Q: How does a binder grip a site where greasy and aromatic side chains lie among charged ones? It has to cover the former without leaving the latter stripped of water and unpaired. The target here is a DUF4806 domain-containing protein from Aphididae, possibly a single domain of it, and the binder is an 85-residue minibinder.

Target: MNIRSNSSVFTHDQDSFQYIINKNLPLEDEDSLQRFEDKLLNQGYRTQMVNELSRYVRNTIRSIMRYLFKDGLLQTYSYKGQKKKKIFSTLTTCSIIFDSVKKMKRYQKYDKIDVEQSIKIFIASAKFRKNKPCQEQSSDI

Starting design: MPLTKEEVERRIKGVEAIAEALKNNPKMPKEDKYKALEKMLELMDDLLYVIEKGLYLELKGEIDKALEFGRKIIKIVKKAEEEEE

Predicted complex (target, then binder):
């Protein structure tokens, strides 16, 4: 019996990681978010997520938020937990967004407040995105 | 798909127009305000992409000014909303 390292569809550790997380993202509900938060307690997993988000195609703050979260989940959150909503800013997932943005030269002129405001807007807008699915047609008829 | 110079110029003007509207209409209904903020951020993301790729360097100064104006207005609008609470 030969010993083959033939996880034969294996290409690369980072490529395998991307494939796995694409099946688990975007996060749809609180349970999936909490399972993701638990995985981020592992520093190796956390580092890989930071690297993945910083290398994401069209790596903008909005594209990262859309990659991670469904709008239905975001509607249960506010950045600081106002109006009895859950707190986004204390999530480990929030911290990896900030760490990922720091690795992006595109945002080198942005301070923490600039990043924070973009996240706040995306969260607060979630209810308005969900309610208007036919925007290309609806308003101009 | 690469943006043309004319499309980049329209995005510059779009950011400036939305930022001006947000500045001049502090009582804008909340839904309209957030739609405007999201559209402006979308245009700003396109402009950041243009700068990152080194496209249309003759427009870089105009792009940088539009981005700074948009960022400033976002901070002003969000600060005003936080103070109303």
């Amino acid at each position: 019996m030969n010993i083959r390292s033939n996880s034969s569809v294996f290409t690369h550790d980072q490529d395998s990681f991307q494939y796995i997380i694409n099946k688990n993202l975007p996060l749809e509900d609180e349970d999936s978010l909490q399972r993701f938060e638990d995985k981020l307690l592992n520093q190796g997993y956390r580092t890989q997520m930071v690297n993945e988000l910083s290398r994401y195609v069209r790596n903008t703050i909005r594209s990262i938020m859309r990659y991670l979260f469904k709008d239905g989940l975001l509607q249960t959150y506010s950045y600081k937990g106002q109006k009895k909503k859950k707190i986004f800013s204390t999530l480990t997932t929030c911290s990896i967004i900030f760490d990922s943005v720091k690795k992006m030269k595109r945002y080198q002129k942005y301070d923490k407040i600039d990043v924070e405001q973009s996240i706040k807007i995306f969260i607060a807008s979630a209810k308005f995105r969900k309610n208007k699915p036919c925007q290309e047609q609806s308003s101009d008829i | 798909m690469p943006l043309t110079k004319e499309e980049v110029e329209r995005r510059i003007k779009g950011v400036e127009a939305i930022a001006e509207a947000l500045k001049n209409n502090p009582k804008m209904p909340k839904e309209d305000k957030y739609k405007a903020l999201e559209k402006m951020l979308e245009l700003m993301d396109d402009l950041l992409y243009v700068i990152e790729k080194g496209l249309y360097l003759e427009l870089k100064g105009e792009i940088d000014k539009a981005l700074e104006f948009g960022r400033k207005i976002i901070k002003i609008v969000k600060k005003a909303e936080e103070e109303e609470e």

A: The binder meets the site with its second and third helices. Its Tyr34, Leu37, Leu41 and Ile74 gather around the target's Ile121, while salt bridges form nearby. All structures and changes in binding described here are predicted, not measured.

Q: What does the first trial, K75R in the binder's helix 3, do?

A: Predicted binding is stronger, and this becomes the running best. Lys75 forms a salt bridge with the target's Asp114. Arginine keeps it, adds one to the target's Asp111 and rests against Ile113 there, probably because its broad guanidinium group can span neighboring carboxylates.

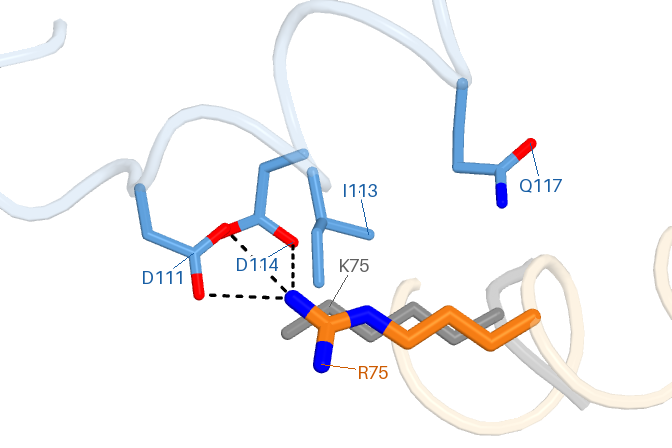
K75R, with the old side chain in gray, the new in orange, and target residues Asp111, Ile113, Asp114 and Gln117 in blue. The close-ups each come from a single predicted structure, whose polar contacts are dashed; the text counts only contacts that most of the models share.

Q: With Arg75 in place, what about L48V in helix 2?

A: It is computed to be strongly unfavorable. Leu48 lies against the target's Tyr107, whereas valine touches the target's Arg106 and Tyr110 instead. The shorter side chain may not reach Tyr107, and branching next to the backbone generally suits a helix less well.

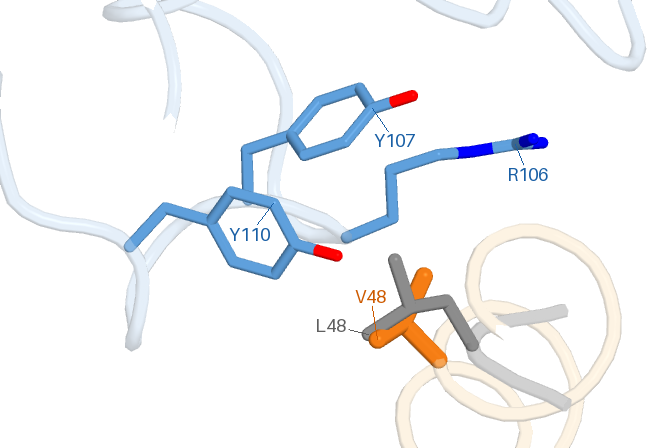
L48V beside the target's Arg106, Tyr107 and Tyr110.

Q: How does D45L, a turn away, fare?

A: The design is far less likely to bind, by the model. Asp45 sits against the target's Thr60, but the leucine variant cannot be placed reliably, so its contacts are unknown. Losing a negative charge near the target's Arg62, its partner in the starting design, is one possible cause.

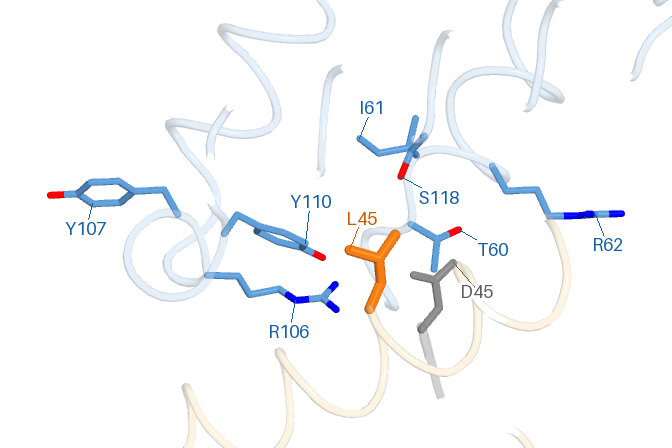
D45L among target residues including Thr60, Arg62 and Tyr107.

Q: And R71N, on helix 3?

A: Predicted binding is weaker. Arg71 lies along the target's Tyr110 and forms a salt bridge with its Asp114. Asparagine offers just a hydrogen bond to Tyr110, which apparently does not replace the reach and positive charge.

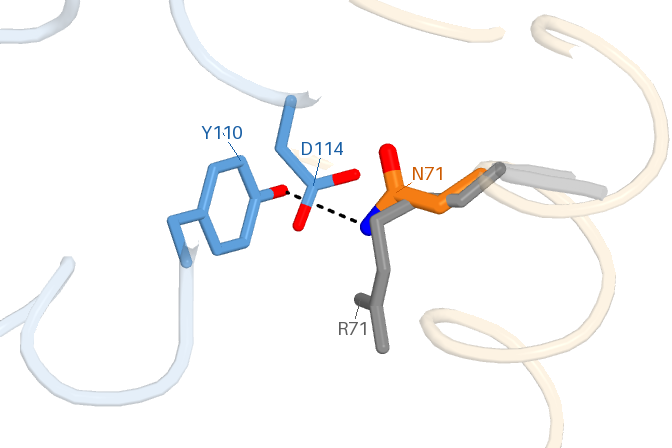
R71N with the target's Tyr110 and Asp114.

Q: What happens with I74W in the same helix?

A: This substitution is computed to be highly unfavorable. Tryptophan keeps isoleucine's contacts with the target's Gln117 and Ile121 and also reaches its Tyr110, but the binder's Tyr34 loses touch with Ile121. The large ring may disturb the fit of the surrounding cluster.

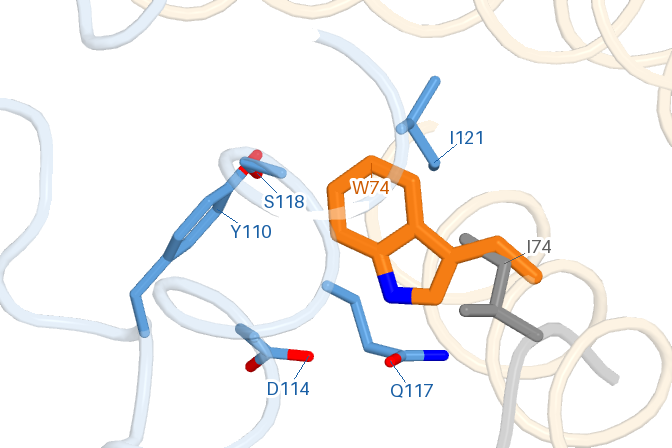
I74W near the target's Tyr110, Gln117 and Ile121.

Q: What does Y34V do on helix 2?

A: It makes predicted binding much weaker. Tyr34 covers the target's Ile121, Ala124 and Phe128, and valine trades Ile121 for Ser125. The binder's Ile74 also leaves Ile121, and its Arg71 loses the bridge to the target's Asp114. New contacts from the binder's Lys35, Glu38 and Glu42 suggest an interface that has shifted without fitting better.

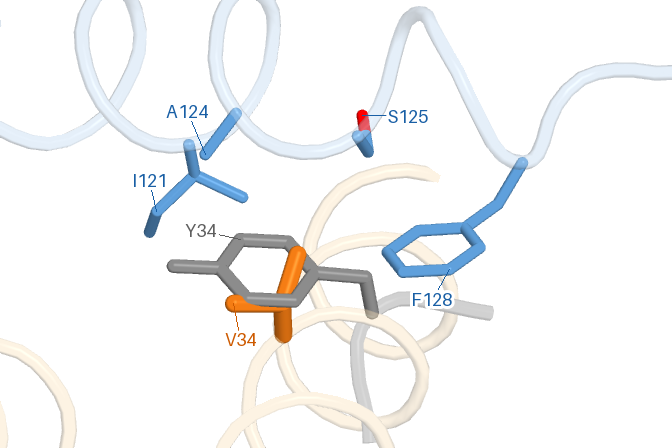
Y34V with the target's Ile121, Ala124, Ser125 and Phe128.

Q: How about E52Y, farther along that helix?

A: By the model, the variant is much less likely to bind. Glu52 leans on the target's Arg106 and pairs with its charge, which neutral tyrosine cannot do. That loss is a plausible cause, though no dependable arrangement of the complex emerges to check it against.

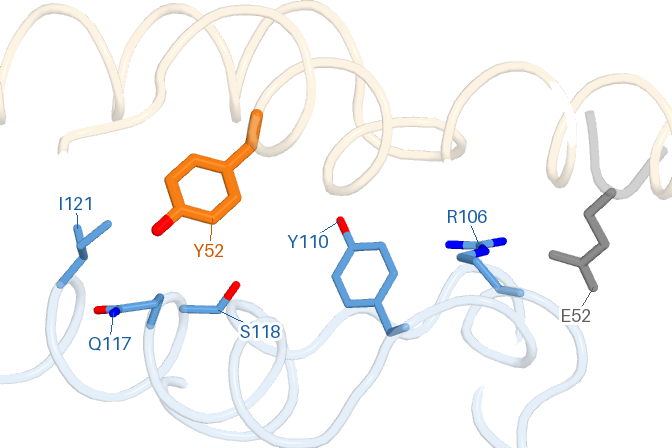
E52Y laid onto the earlier design's pose, with target residues including Arg106 and Tyr110.

Q: What comes of L41F, also in helix 2?

A: Predicted binding is far weaker. Leu41 touches the target's Ile121. Phenylalanine retains that contact and adds the target's Ser118, while the binder's Lys78 now meets Ile121 too. These contacts do not explain the drop, although the rigid ring may be too bulky here.

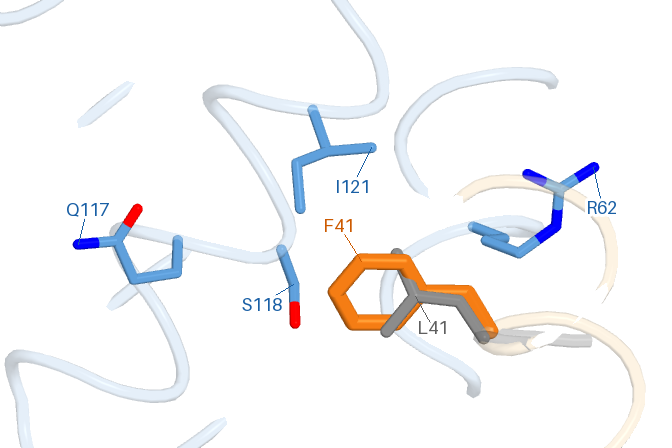
L41F among the target's Arg62, Gln117, Ser118 and Ile121.

Q: And E38M, one turn back?

A: It is computed to be very unfavorable. Glu38 forms salt bridges with the target's Arg62 and Arg129. Methionine nestles against the target's Arg62, Ile121, Phe122 and Ser125 but balances neither arginine's charge, and the binder's Arg75 slips off the target's Ile113. The added nonpolar contact seems a poor exchange for the ion pairs.

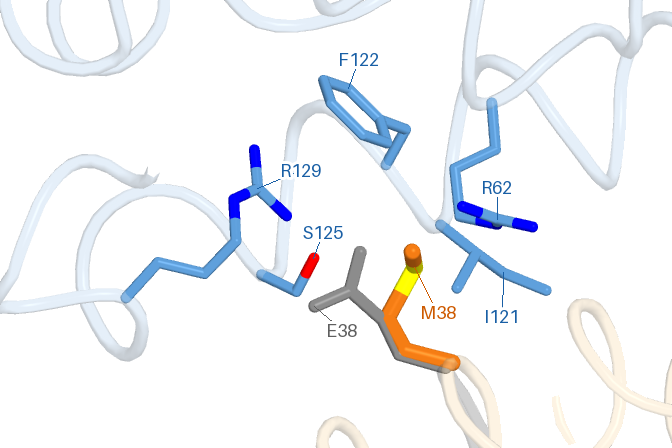
E38M with the target's Arg62, Ile121, Phe122, Ser125 and Arg129.

Q: What does the Y34F trial show?

A: Predicted binding is much weaker. Phenylalanine lacks only tyrosine's hydroxyl and touches the same target residues, Ile121, Ala124 and Phe128. The hydroxyl therefore appears to matter, but the contacts do not reveal why.

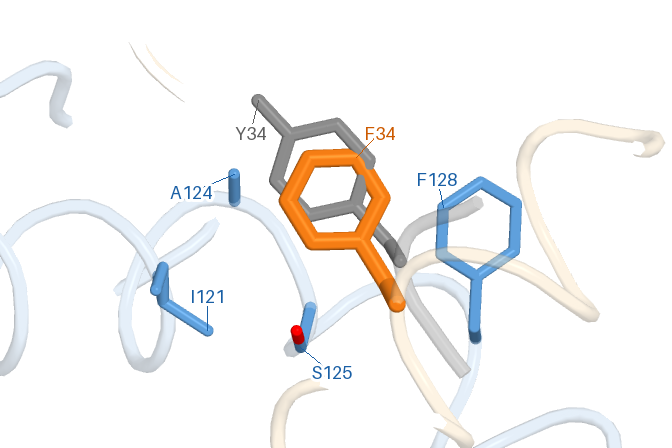
Y34F beside the target's Ile121, Ala124, Ser125 and Phe128.

Q: And Y34I?

A: That design is far less likely to bind, by the model. Like valine, isoleucine meets the target's Ala124, Ser125 and Phe128 but misses Ile121. The binder's Lys35 gains contact with Phe128 and its Glu38 hydrogen-bonds to Ser125, without compensating. Short reach may contribute, though it cannot account for the phenylalanine result.

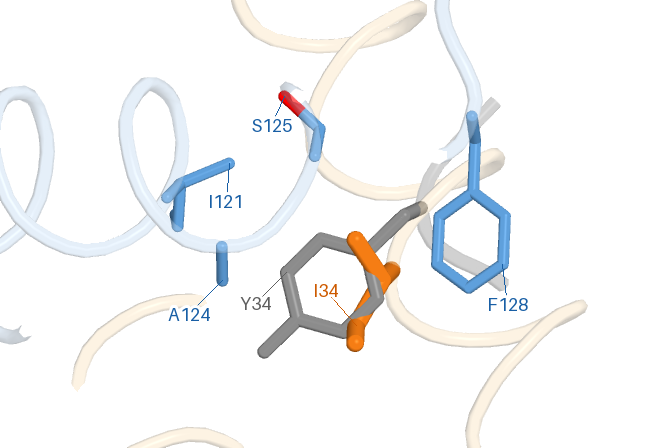
Y34I facing the target's Ile121, Ala124, Ser125 and Phe128.

Q: What if that position takes a charge, with Y34K?

A: The substitution is computed to be strongly unfavorable, and the binder's position on the target becomes uncertain. Lysine would bring a charge to the nonpolar patch that tyrosine covers, which may add to the cost of losing tyrosine itself.

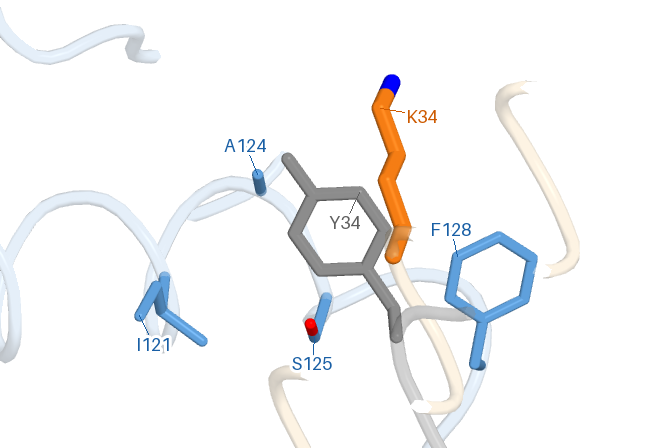
Y34K near the target's Ile121, Ala124, Ser125 and Phe128.

Q: Back on helix 3, how does R71K compare with the running best?

A: It is more likely to bind, by the model, so Lys71 joins Arg75 in the running best. Lysine preserves arginine's contact with the target's Tyr110 and the salt bridge to its Asp114, and the binder's Glu52 newly touches the target's Lys105. Taken with the asparagine result, this suggests that a long, positive side chain suits the position. The nearly identical contacts leave lysine's advantage unclear.

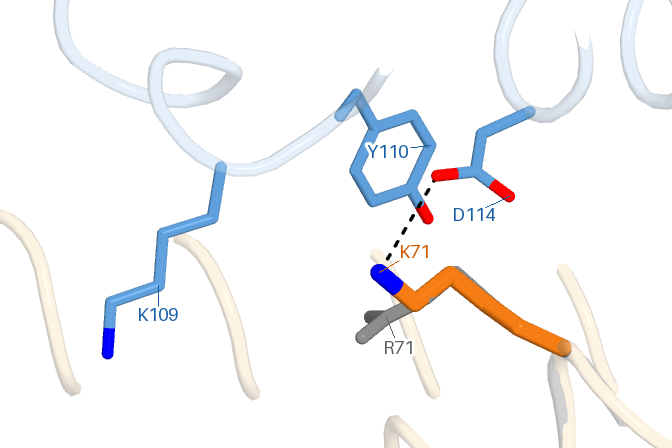
R71K alongside the target's Lys109, Tyr110 and Asp114.

Q: What does L57P do to that design?

A: Predicted binding is about the same, and the substitution is not kept. Neither residue makes lasting contact with the target, though the binder's Glu52 loses touch with the target's Lys105. Proline often disrupts helices, but may be tolerated this early in helix 3.

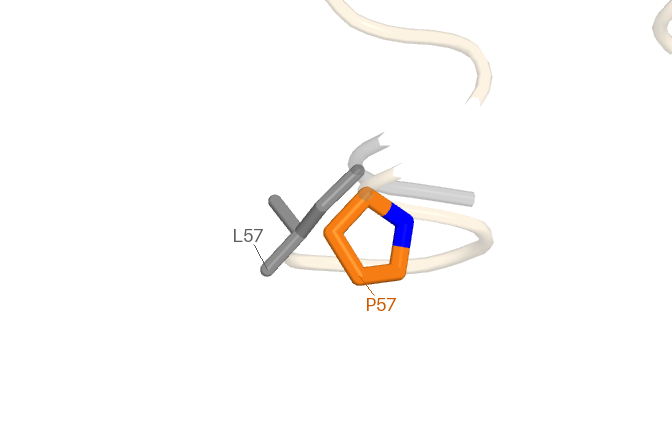
L57P, with no target residue near enough to draw.

Q: And M1L, in the loop at the binder's N-terminus?

A: It is computed to be roughly neutral, so the running best stands. Met1 only grazes the target's Ile141 and leucine has no consistent partner, so there seems little to gain or lose.

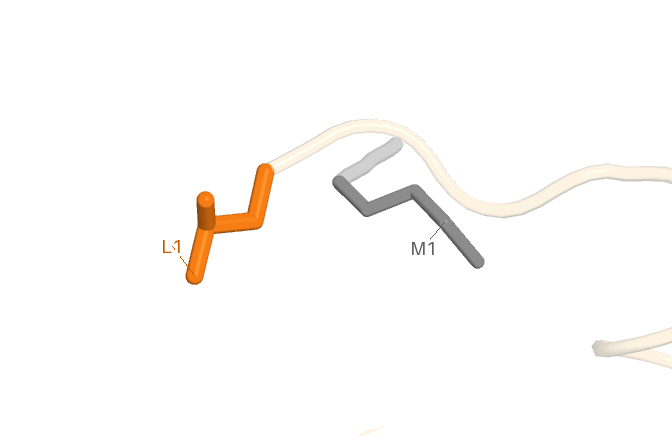
M1L, with the old binder laid onto the new pose and no target residue near enough to draw.

Q: How does Y34M turn out?

A: Predicted binding is far weaker. In the running best, Tyr34 touches the target's Ile121, Ala124, Ser125 and Phe128, and methionine keeps all but Ser125. Elsewhere, the binder's Glu42 meets the target's Arg62, while the binder's Glu52 leaves the target's Lys105. As with phenylalanine, nonpolar coverage alone appears insufficient.

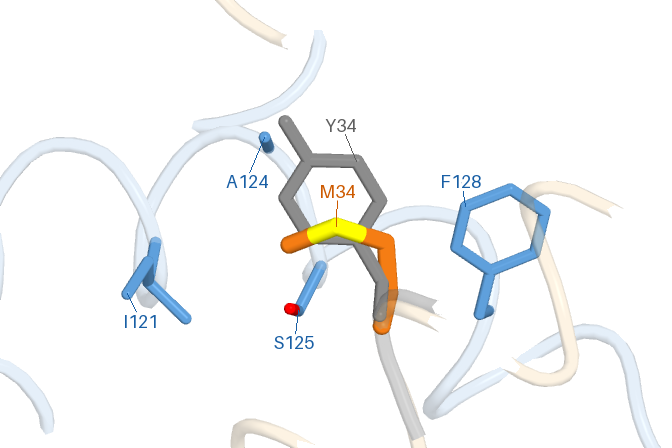
Y34M against the target's Ile121, Ala124, Ser125 and Phe128.

Q: Which design is best overall?

A: The one carrying K75R and R71K. Its predicted binding is far stronger than that of the starting design, and its interface is modelled with confidence.

Final design: MPLTKEEVERRIKGVEAIAEALKNNPKMPKEDKYKALEKMLELMDDLLYVIEKGLYLELKGEIDKALEFGKKIIRIVKKAEEEEE

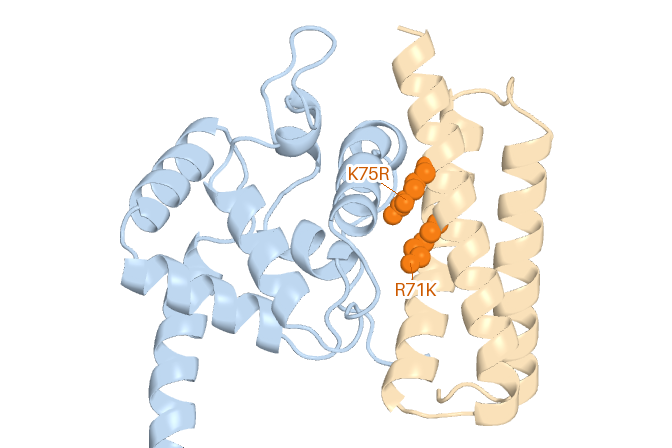
The final complex, with the target in pale blue, the binder in pale orange, and the R71K and K75R side chains as orange spheres.

Q: So what does this target want from a binder?

A: The predictions favor a closely fitted cluster around the target's Ile121, made by the binder's Tyr34, Leu37, Leu41 and Ile74. Tyrosine beats every replacement tried at 34, even phenylalanine, while 41 and 74 prefer their aliphatic side chains to the larger rings tried. At 48, beside the target's Tyr107, leucine is favored over valine.

They also favor complementary charges around that cluster. On helix 2, the binder's Glu38 pairs with the target's Arg62 and Arg129, its Glu52 pairs with the target's Arg106, and aspartate is preferred to leucine at 45. On helix 3, the binder's Lys71 and Arg75 engage the target's Asp114, with Arg75 also reaching the target's Asp111.

The predictions argue against trading those charges for neutral side chains or enlarging the cluster, even when the new residue touches more of the target. Here, the computed gains come from substitutions that keep a charge and change its shape.